# Design review: a nanobody against a HicA family toxin

The target was a bacterial HicA family toxin from a type II toxin-antitoxin system, and the binder was a 124-residue nanobody (VHH). The structures and binding outcomes described here were predicted by computer, not measured.

Target sequence: MNQKTYNDVISGKSDNNINFSDFCNLIVDLGFSFKGQKGSHKSYYHNGINERMTVQNANSKAKGYQVRQLRNIINKHSL

Starting nanobody: QVQLVESGGGLVQAGGSLTLSCVASGRTDSISVTGWFRQAPGKEREFVAAIRSLSGNPNYADSVKGRFTISRDDAKNTVYLQMNSLKPEETAVYYCAAQLTLTGRYGPEYFDYWGQGTQVTVSS

Predicted complex (target, then binder):
Amino acid sequence: MNQKTYNDVISGKSDNNINFSDFCNLIVDLGFSFKGQKGSHKSYYHNGINERMTVQNANSKAKGYQVRQLRNIINKHSL
Amino acid sequence: QVQLVESGGGLVQAGGSLTLSCVASGRTDSISVTGWFRQAPGKEREFVAAIRSLSGNPNYADSVKGRFTISRDDAKNTVYLQMNSLKPEETAVYYCAAQLTLTGRYGPEYFDYWGQGTQVTVSS
């Protein structure tokens, strides 16, 4: 489990500095399934909580608004 | 790939306290949720409490809120259930269970690994 990336997402202090691969790994650790990739976009779905994430690689980093989106999902469902 | 071993069950009087332990071994880094279930004779296995590995957030069945506390010691791969103010109707076999994929659900069908159980008997 990627504890460091989880803590960085939850804190809100690192939103523009989350490694993209670590972010995608955290999404899977939180129970999302990979659904496909279209260009630079990876799509994920969490069947148990009916939430989805579409994420983009931005120079090896996750986009800040997508980090905030995941944080909101974590808080909403107490992930 | 994961083994769970419960301990700490026994006989206790109503109003008493008991602590259950669940020691995990094997691929413990894969566990997303560790939980406790209980099954009284002739009844379905019911959710008691769970703790999430990443957040440390607990969840409790309504019937035990305020009386039971789930906690963990990561260094020992152990999850504890502190049970206070026990009632005779809480007599059951208590099972430790692990969920690998974080589903957000606490039905027994969402848990992948189970221990053998430990008997808790609460006398009046």
């Amino acid at each position: 489990m990627n504890q460091k990336t989880y803590n960085d997402v939850i804190s809100g202090k690192s939103d523009n500095n989350i490694n993209f691969s670590d972010f995608c790994n955290l999404i899977v650790d939180l129970g999302f399934s990979f659904k496909g990739q279209k260009g630079s976009h990876k799509s994920y779905y969490h069947n148990g909580i009916n939430e989805r994430m579409t994420v983009q690689n931005a120079n090896s980093k996750a986009k800040g608004y997508q980090v905030r989106q995941l944080r909101n999902i974590i808080n909403k469902h107490s992930l | 790939q994961v083994q769970l071993v419960e301990s700490g069950g026994g006989l206790v009087q109503a109003g008493g306290s008991l602590t259950l332990s669940c020691v995990a071994s094997g691929r413990t880094d894969s566990i997303s949720v560790t939980g406790w279930f209980r099954q009284a004779p002739g009844k379905e296995r019911e959710f008691v409490a769970a703790i999430r590995s990443l957040s440390g957030n607990p969840n409790y069945a309504d019937s035990v809120k305020g009386r039971f506390t789930i906690s963990r010691d990561d260094a020992k791969n152990t999850v504890y259930l502190q049970m206070n103010s026990l009632k005779p109707e809480e007599t059951a076999v208590y099972y430790c269970a692990a969920q690998l994929t974080l589903t957000g659900r606490y039905g027994p069908e969402y848990f992948d690994y189970w221990g053998q159980g430990t008997q808790v008997t609460v006398s009046s």

Residues are numbered sequentially along each chain, without an antibody numbering scheme. The site on the target brought together the N-terminal region (M1, Q3 and Y6), the stretch from D29 to S33, the segment around H46, and the C-terminal end at S78 and L79.

The starting nanobody met this surface through CDR2 residues R52, L54 and S55 and CDR3 residue L102. Each candidate added one mutation to the working design, meaning the best design up to that point, and was compared with it.

## 1. S53R in CDR2

The short version for S53R was likely worse binding. The original serine only grazed target Q3, and with arginine the model could not place the binder reliably. A long, charged side chain may have been hard to fit beside the target's N-terminus. The starting design was kept.

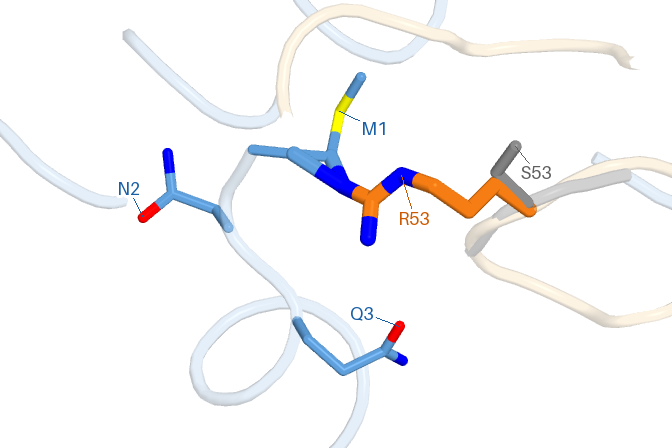
S53R near target M1, N2 and Q3, with the old side chain in gray, the new one in orange and target residues in blue. Only one of the repeated predictions is pictured each time, with dashes for its possible hydrogen bonds; a bond that most other predictions lack is treated as absent in the text.

## 2. T101K in CDR3

Adding T101K was predicted to make binding tighter. Threonine had made only glancing contact with target G31, whereas lysine lay against G31 and hydrogen-bonded to target S33. The longer side chain probably carried a polar group to a strand that threonine could not reach. This candidate became the working design.

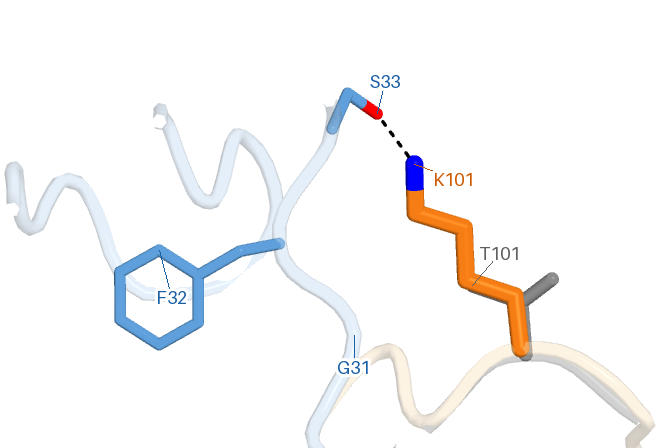
T101K beside target G31, F32 and S33.

## 3. L54I in CDR2

In this model, L54I left the binder far worse at binding the target. Leucine had nestled among target M1, Q3, Y6 and L30, with a backbone hydrogen bond to Q3. The isoleucine variant had no dependable bound structure. Isoleucine is the same size but branches closer to the backbone, so the loss suggested a requirement for shape. L54 stayed.

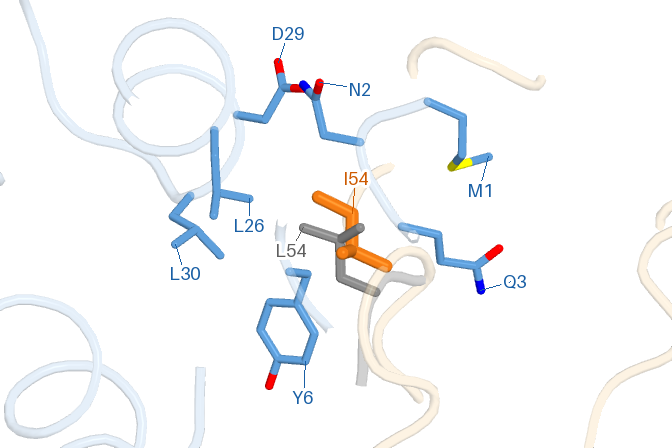
L54I among target M1, Q3, Y6, L26 and L30.

## 4. N57M in CDR2

For the N57M variant, predicted affinity fell relative to the working design. Asparagine had brushed target S78 and L79, and methionine rested more fully on S78. That added contact evidently did not pay off, perhaps because the target's polar terminal edge suited an amide better than a hydrophobic chain. N57 was retained.

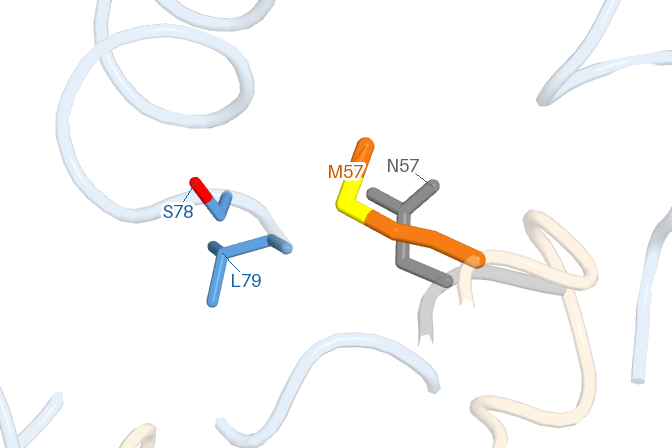
N57M next to target S78 and L79.

## 5. L102P in CDR3

For L102P, the likely outcome was no change in binding. Leucine had pressed against target L30 and formed a backbone hydrogen bond to target H46. Proline lost that bond but spread its contact over target D29, L30 and G31, which may have compensated. The working design kept leucine.

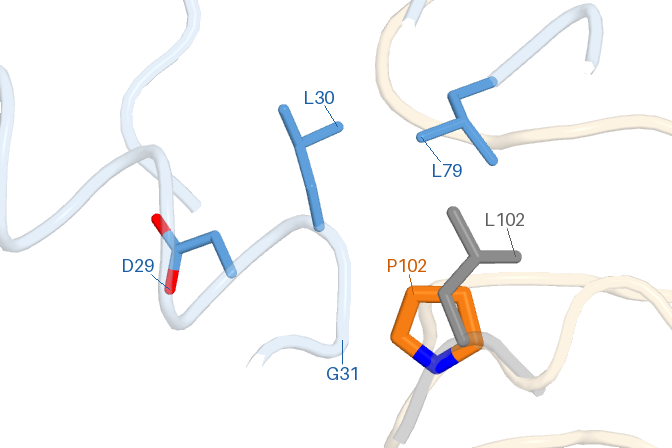
L102P with target D29, L30, G31 and L79.

## 6. L54F in CDR2

Introducing L54F was expected to make binding much weaker. Leucine's fit against target M1, Q3, Y6 and L30 gave way to an uncertain placement of the binder. Phenylalanine preserved hydrophobic character, but its large, flat ring probably did not suit the space. The mutation was dropped.

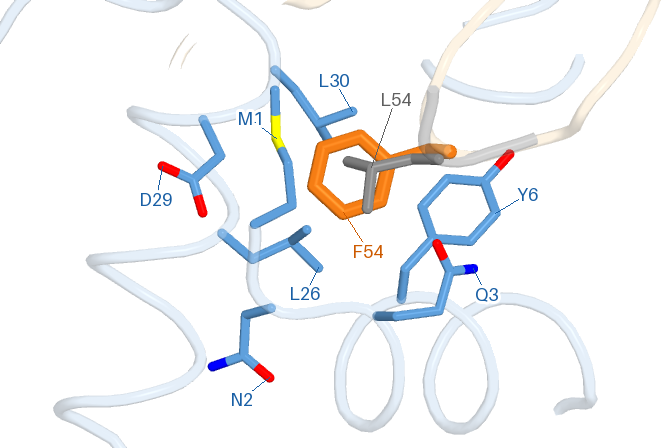
L54F among target M1, Q3, Y6, L26 and L30.

## 7. L54V in CDR2

L54V appeared in the model to leave the binder much poorer at binding, and no reliable complex emerged. Valine is shorter than leucine and branches early, like isoleucine, so it probably could not span the patch between target Y6 and L30. L54 remained.

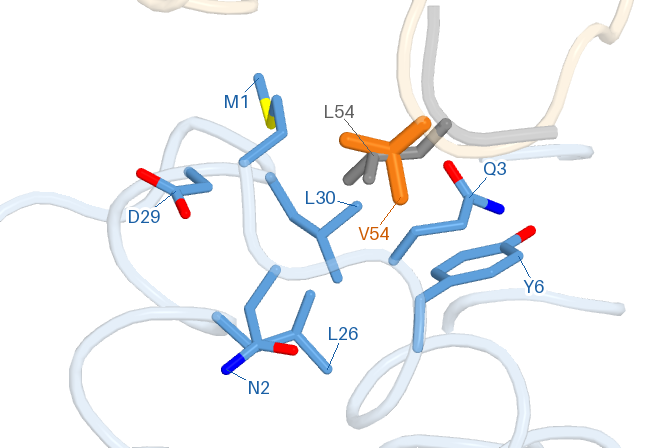
L54V among target M1, Q3, Y6, L26 and L30.

## 8. L102H in CDR3

With L102H, computed affinity for the target dropped. Leucine had offered a nonpolar surface to target L30, while the histidine variant could not be positioned with any certainty. A polar ring was plausibly a poorer neighbour for L30 than the hydrocarbon of leucine or proline. The candidate was set aside.

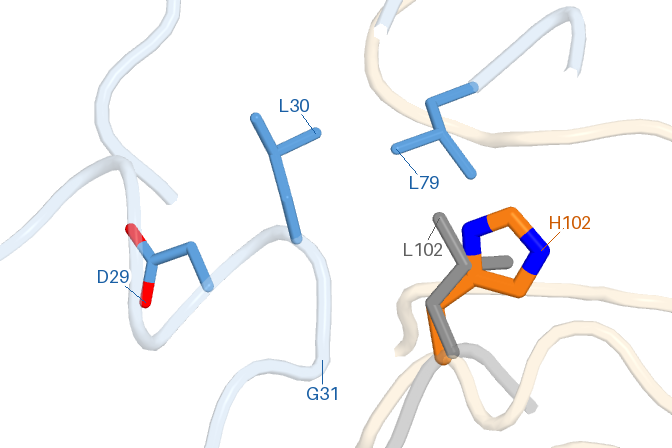
L102H with target D29, L30, G31 and L79.

## 9. L54D in CDR2

In short, L54D likely meant far worse binding. The model found no trustworthy arrangement to replace leucine's contacts. Aspartate would have put a short, charged group against target Y6 and L30, where giving up its surrounding water was probably costly. The working design was unchanged.

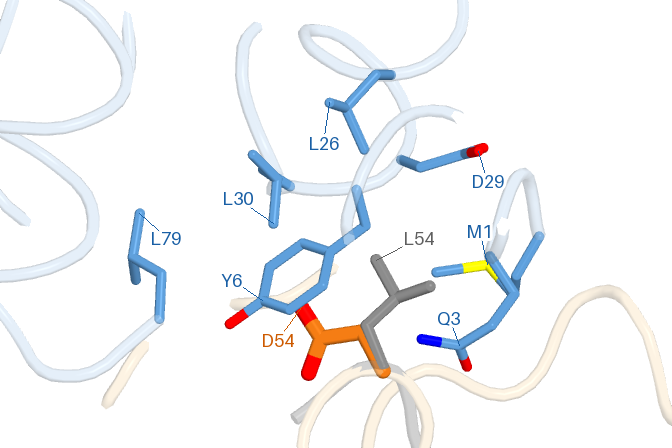
L54D laid onto the earlier design's pose, near target M1, Q3, Y6, D29 and L30.

## 10. L102I in CDR3

Adding L102I was predicted to weaken binding. Like leucine, isoleucine touched target L30 and kept the backbone hydrogen bond to target H46, so the contacts did not explain the loss. Branching next to the backbone may have subtly disturbed the loop. L102 was kept.

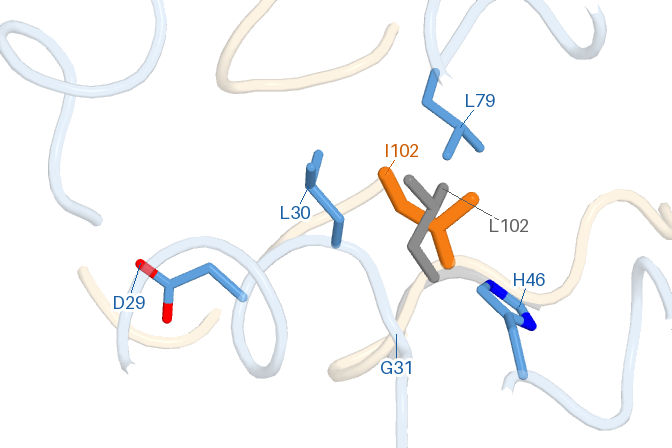
L102I with target D29, L30, G31, H46 and L79.

## 11. L54Q in CDR2

In the model, L54Q made the nanobody a far weaker binder, with no well-defined position on the target. Glutamine had enough length to stand in for leucine but offered a polar amide to target Y6 and L30. Together with the earlier substitutions, this suggested that both leucine's shape and its hydrophobicity mattered. L54 stayed.

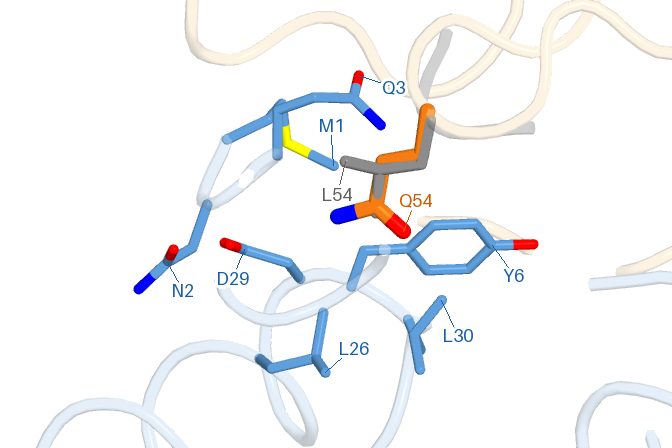
L54Q laid onto the earlier design's pose, near target M1, Q3, Y6 and L30.

## 12. K101D in CDR3

For the K101D variant, predicted affinity fell sharply. Lysine had lain along target G31 and bonded to S33, whereas the aspartate variant could not be placed reliably. Aspartate was probably too short to do the same, and its negative charge may have been unwelcome near backbone carbonyls. K101 was retained.

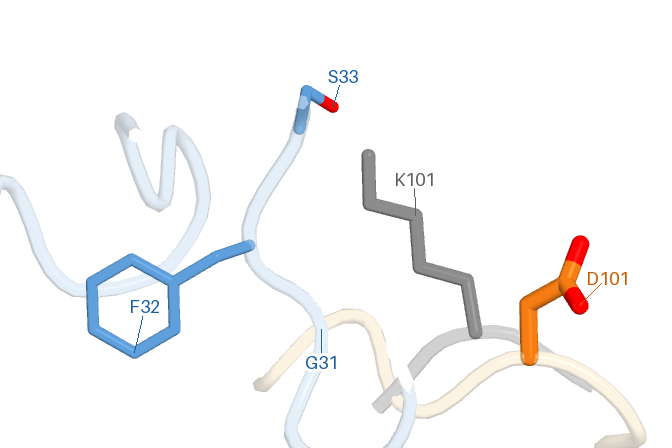
K101D beside target G31, F32 and S33.

## 13. S32Y in CDR1

The short version for S32Y was likely much worse binding. The binder's serine had only skimmed target M1 and D29, and tyrosine left the bound arrangement uncertain. As at binder position 53, light contact apparently did not mean there was room for a large side chain. The serine was kept.

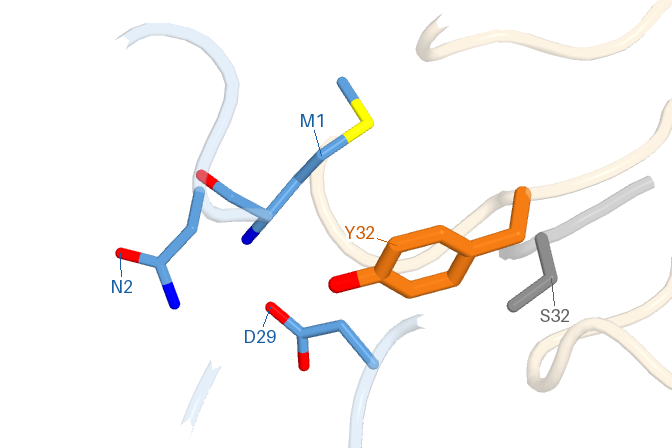
S32Y near target M1, N2 and D29.

## 14. G104L in CDR3

Adding G104L was expected to tighten binding. Glycine had made no lasting contact with the target, while leucine settled against target I49 and L79. The gain probably came from covering hydrophobic surface that glycine, having no side chain, left unused. The working design now carried T101K/G104L.

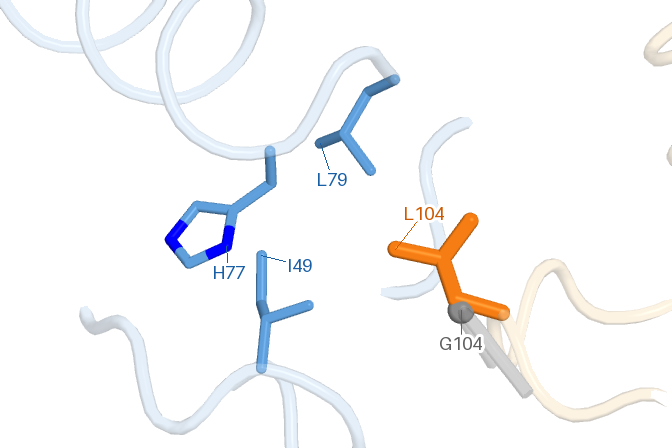
G104L facing target I49, H77 and L79.

## 15. K101Q in CDR3

In this model, K101Q left the binder about as good at binding as before. In the working design, lysine lay against target G31 and hydrogen-bonded to both its backbone and S33. Glutamine reproduced all of this, and binder N57 also gained a hydrogen bond to the backbone of target S78. Reach and hydrogen-bond donation therefore seemed more important at position 101 than positive charge. Lysine stayed.

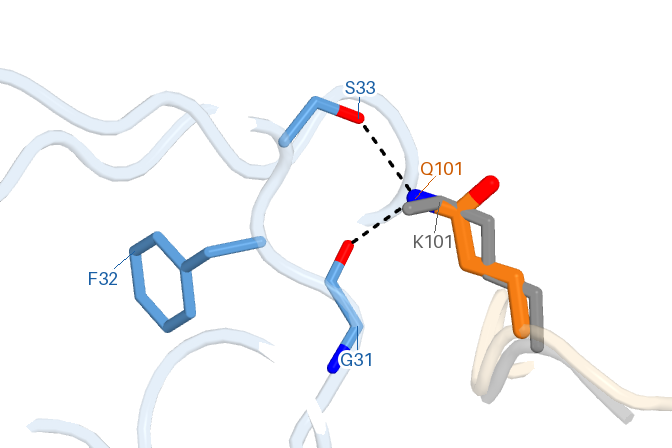
K101Q beside target G31, F32 and S33.

## 16. R52I in CDR2

With R52I, predicted affinity rose greatly over that of the working design. Arginine had hydrogen-bonded to the backbone of target S78, and isoleucine traded that bond for hydrophobic contact with target L79.

Other contacts formed around it. Binder S55 hydrogen-bonded to the backbone of target L79, binder N57 bonded to the backbone of target S78, and binder L104 reached target H77. The compact side chain may have let the target's C-terminus sit more snugly between CDR2 and CDR3. The mutation was carried forward.

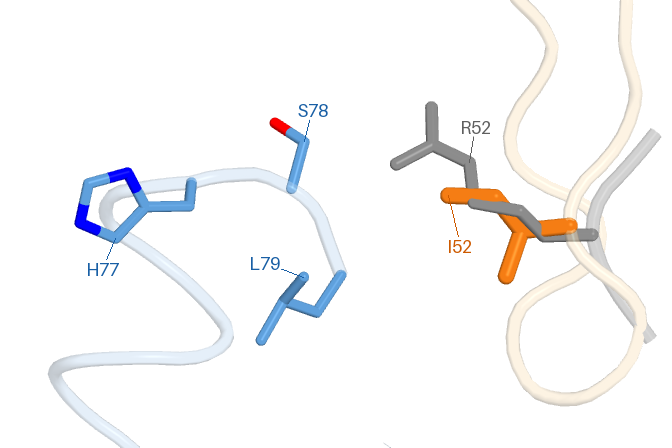
R52I next to target H77, S78 and L79.

## The final design

The best design overall was R52I/T101K/G104L. It was predicted to bind far better than the starting nanobody, and its interface was modelled with confidence.

Final sequence: QVQLVESGGGLVQAGGSLTLSCVASGRTDSISVTGWFRQAPGKEREFVAAIISLSGNPNYADSVKGRFTISRDDAKNTVYLQMNSLKPEETAVYYCAAQLKLTLRYGPEYFDYWGQGTQVTVSS

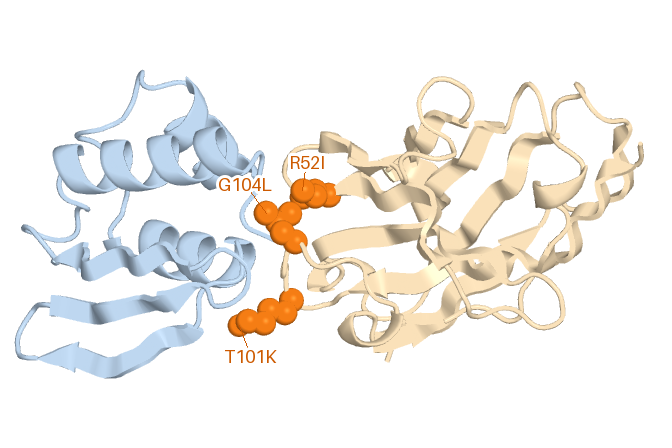
The whole final complex, with the target in pale blue, the binder in pale orange and the side chains that differ from the start as orange spheres.

## What this target wanted from a binder

The predictions favored leucine at binder position 54, set against target M1, Q3, Y6 and L30. They also favored aliphatic side chains around target L79, supplied by binder I52, L102 and L104, with L104 extending to target I49 and H77. Position 102 also covered target L30 and bonded through its backbone to target H46. Proline was tolerated there, but histidine and isoleucine were disfavored.

Polar contacts completed the modelled interface. Position 101 did best with a long hydrogen-bond donor, lysine or glutamine, that reached past target G31 to S33. Binder S55 and N57 held the backbone of the target's C-terminus, and binder R105 bonded to the backbone of target N47.

The predictions argued against every tested replacement of L54, even close relatives of leucine. They also counted against bulky residues in place of binder S32 or S53, methionine at position 57 and aspartate at position 101, and they preferred isoleucine to the long, charged arginine at position 52.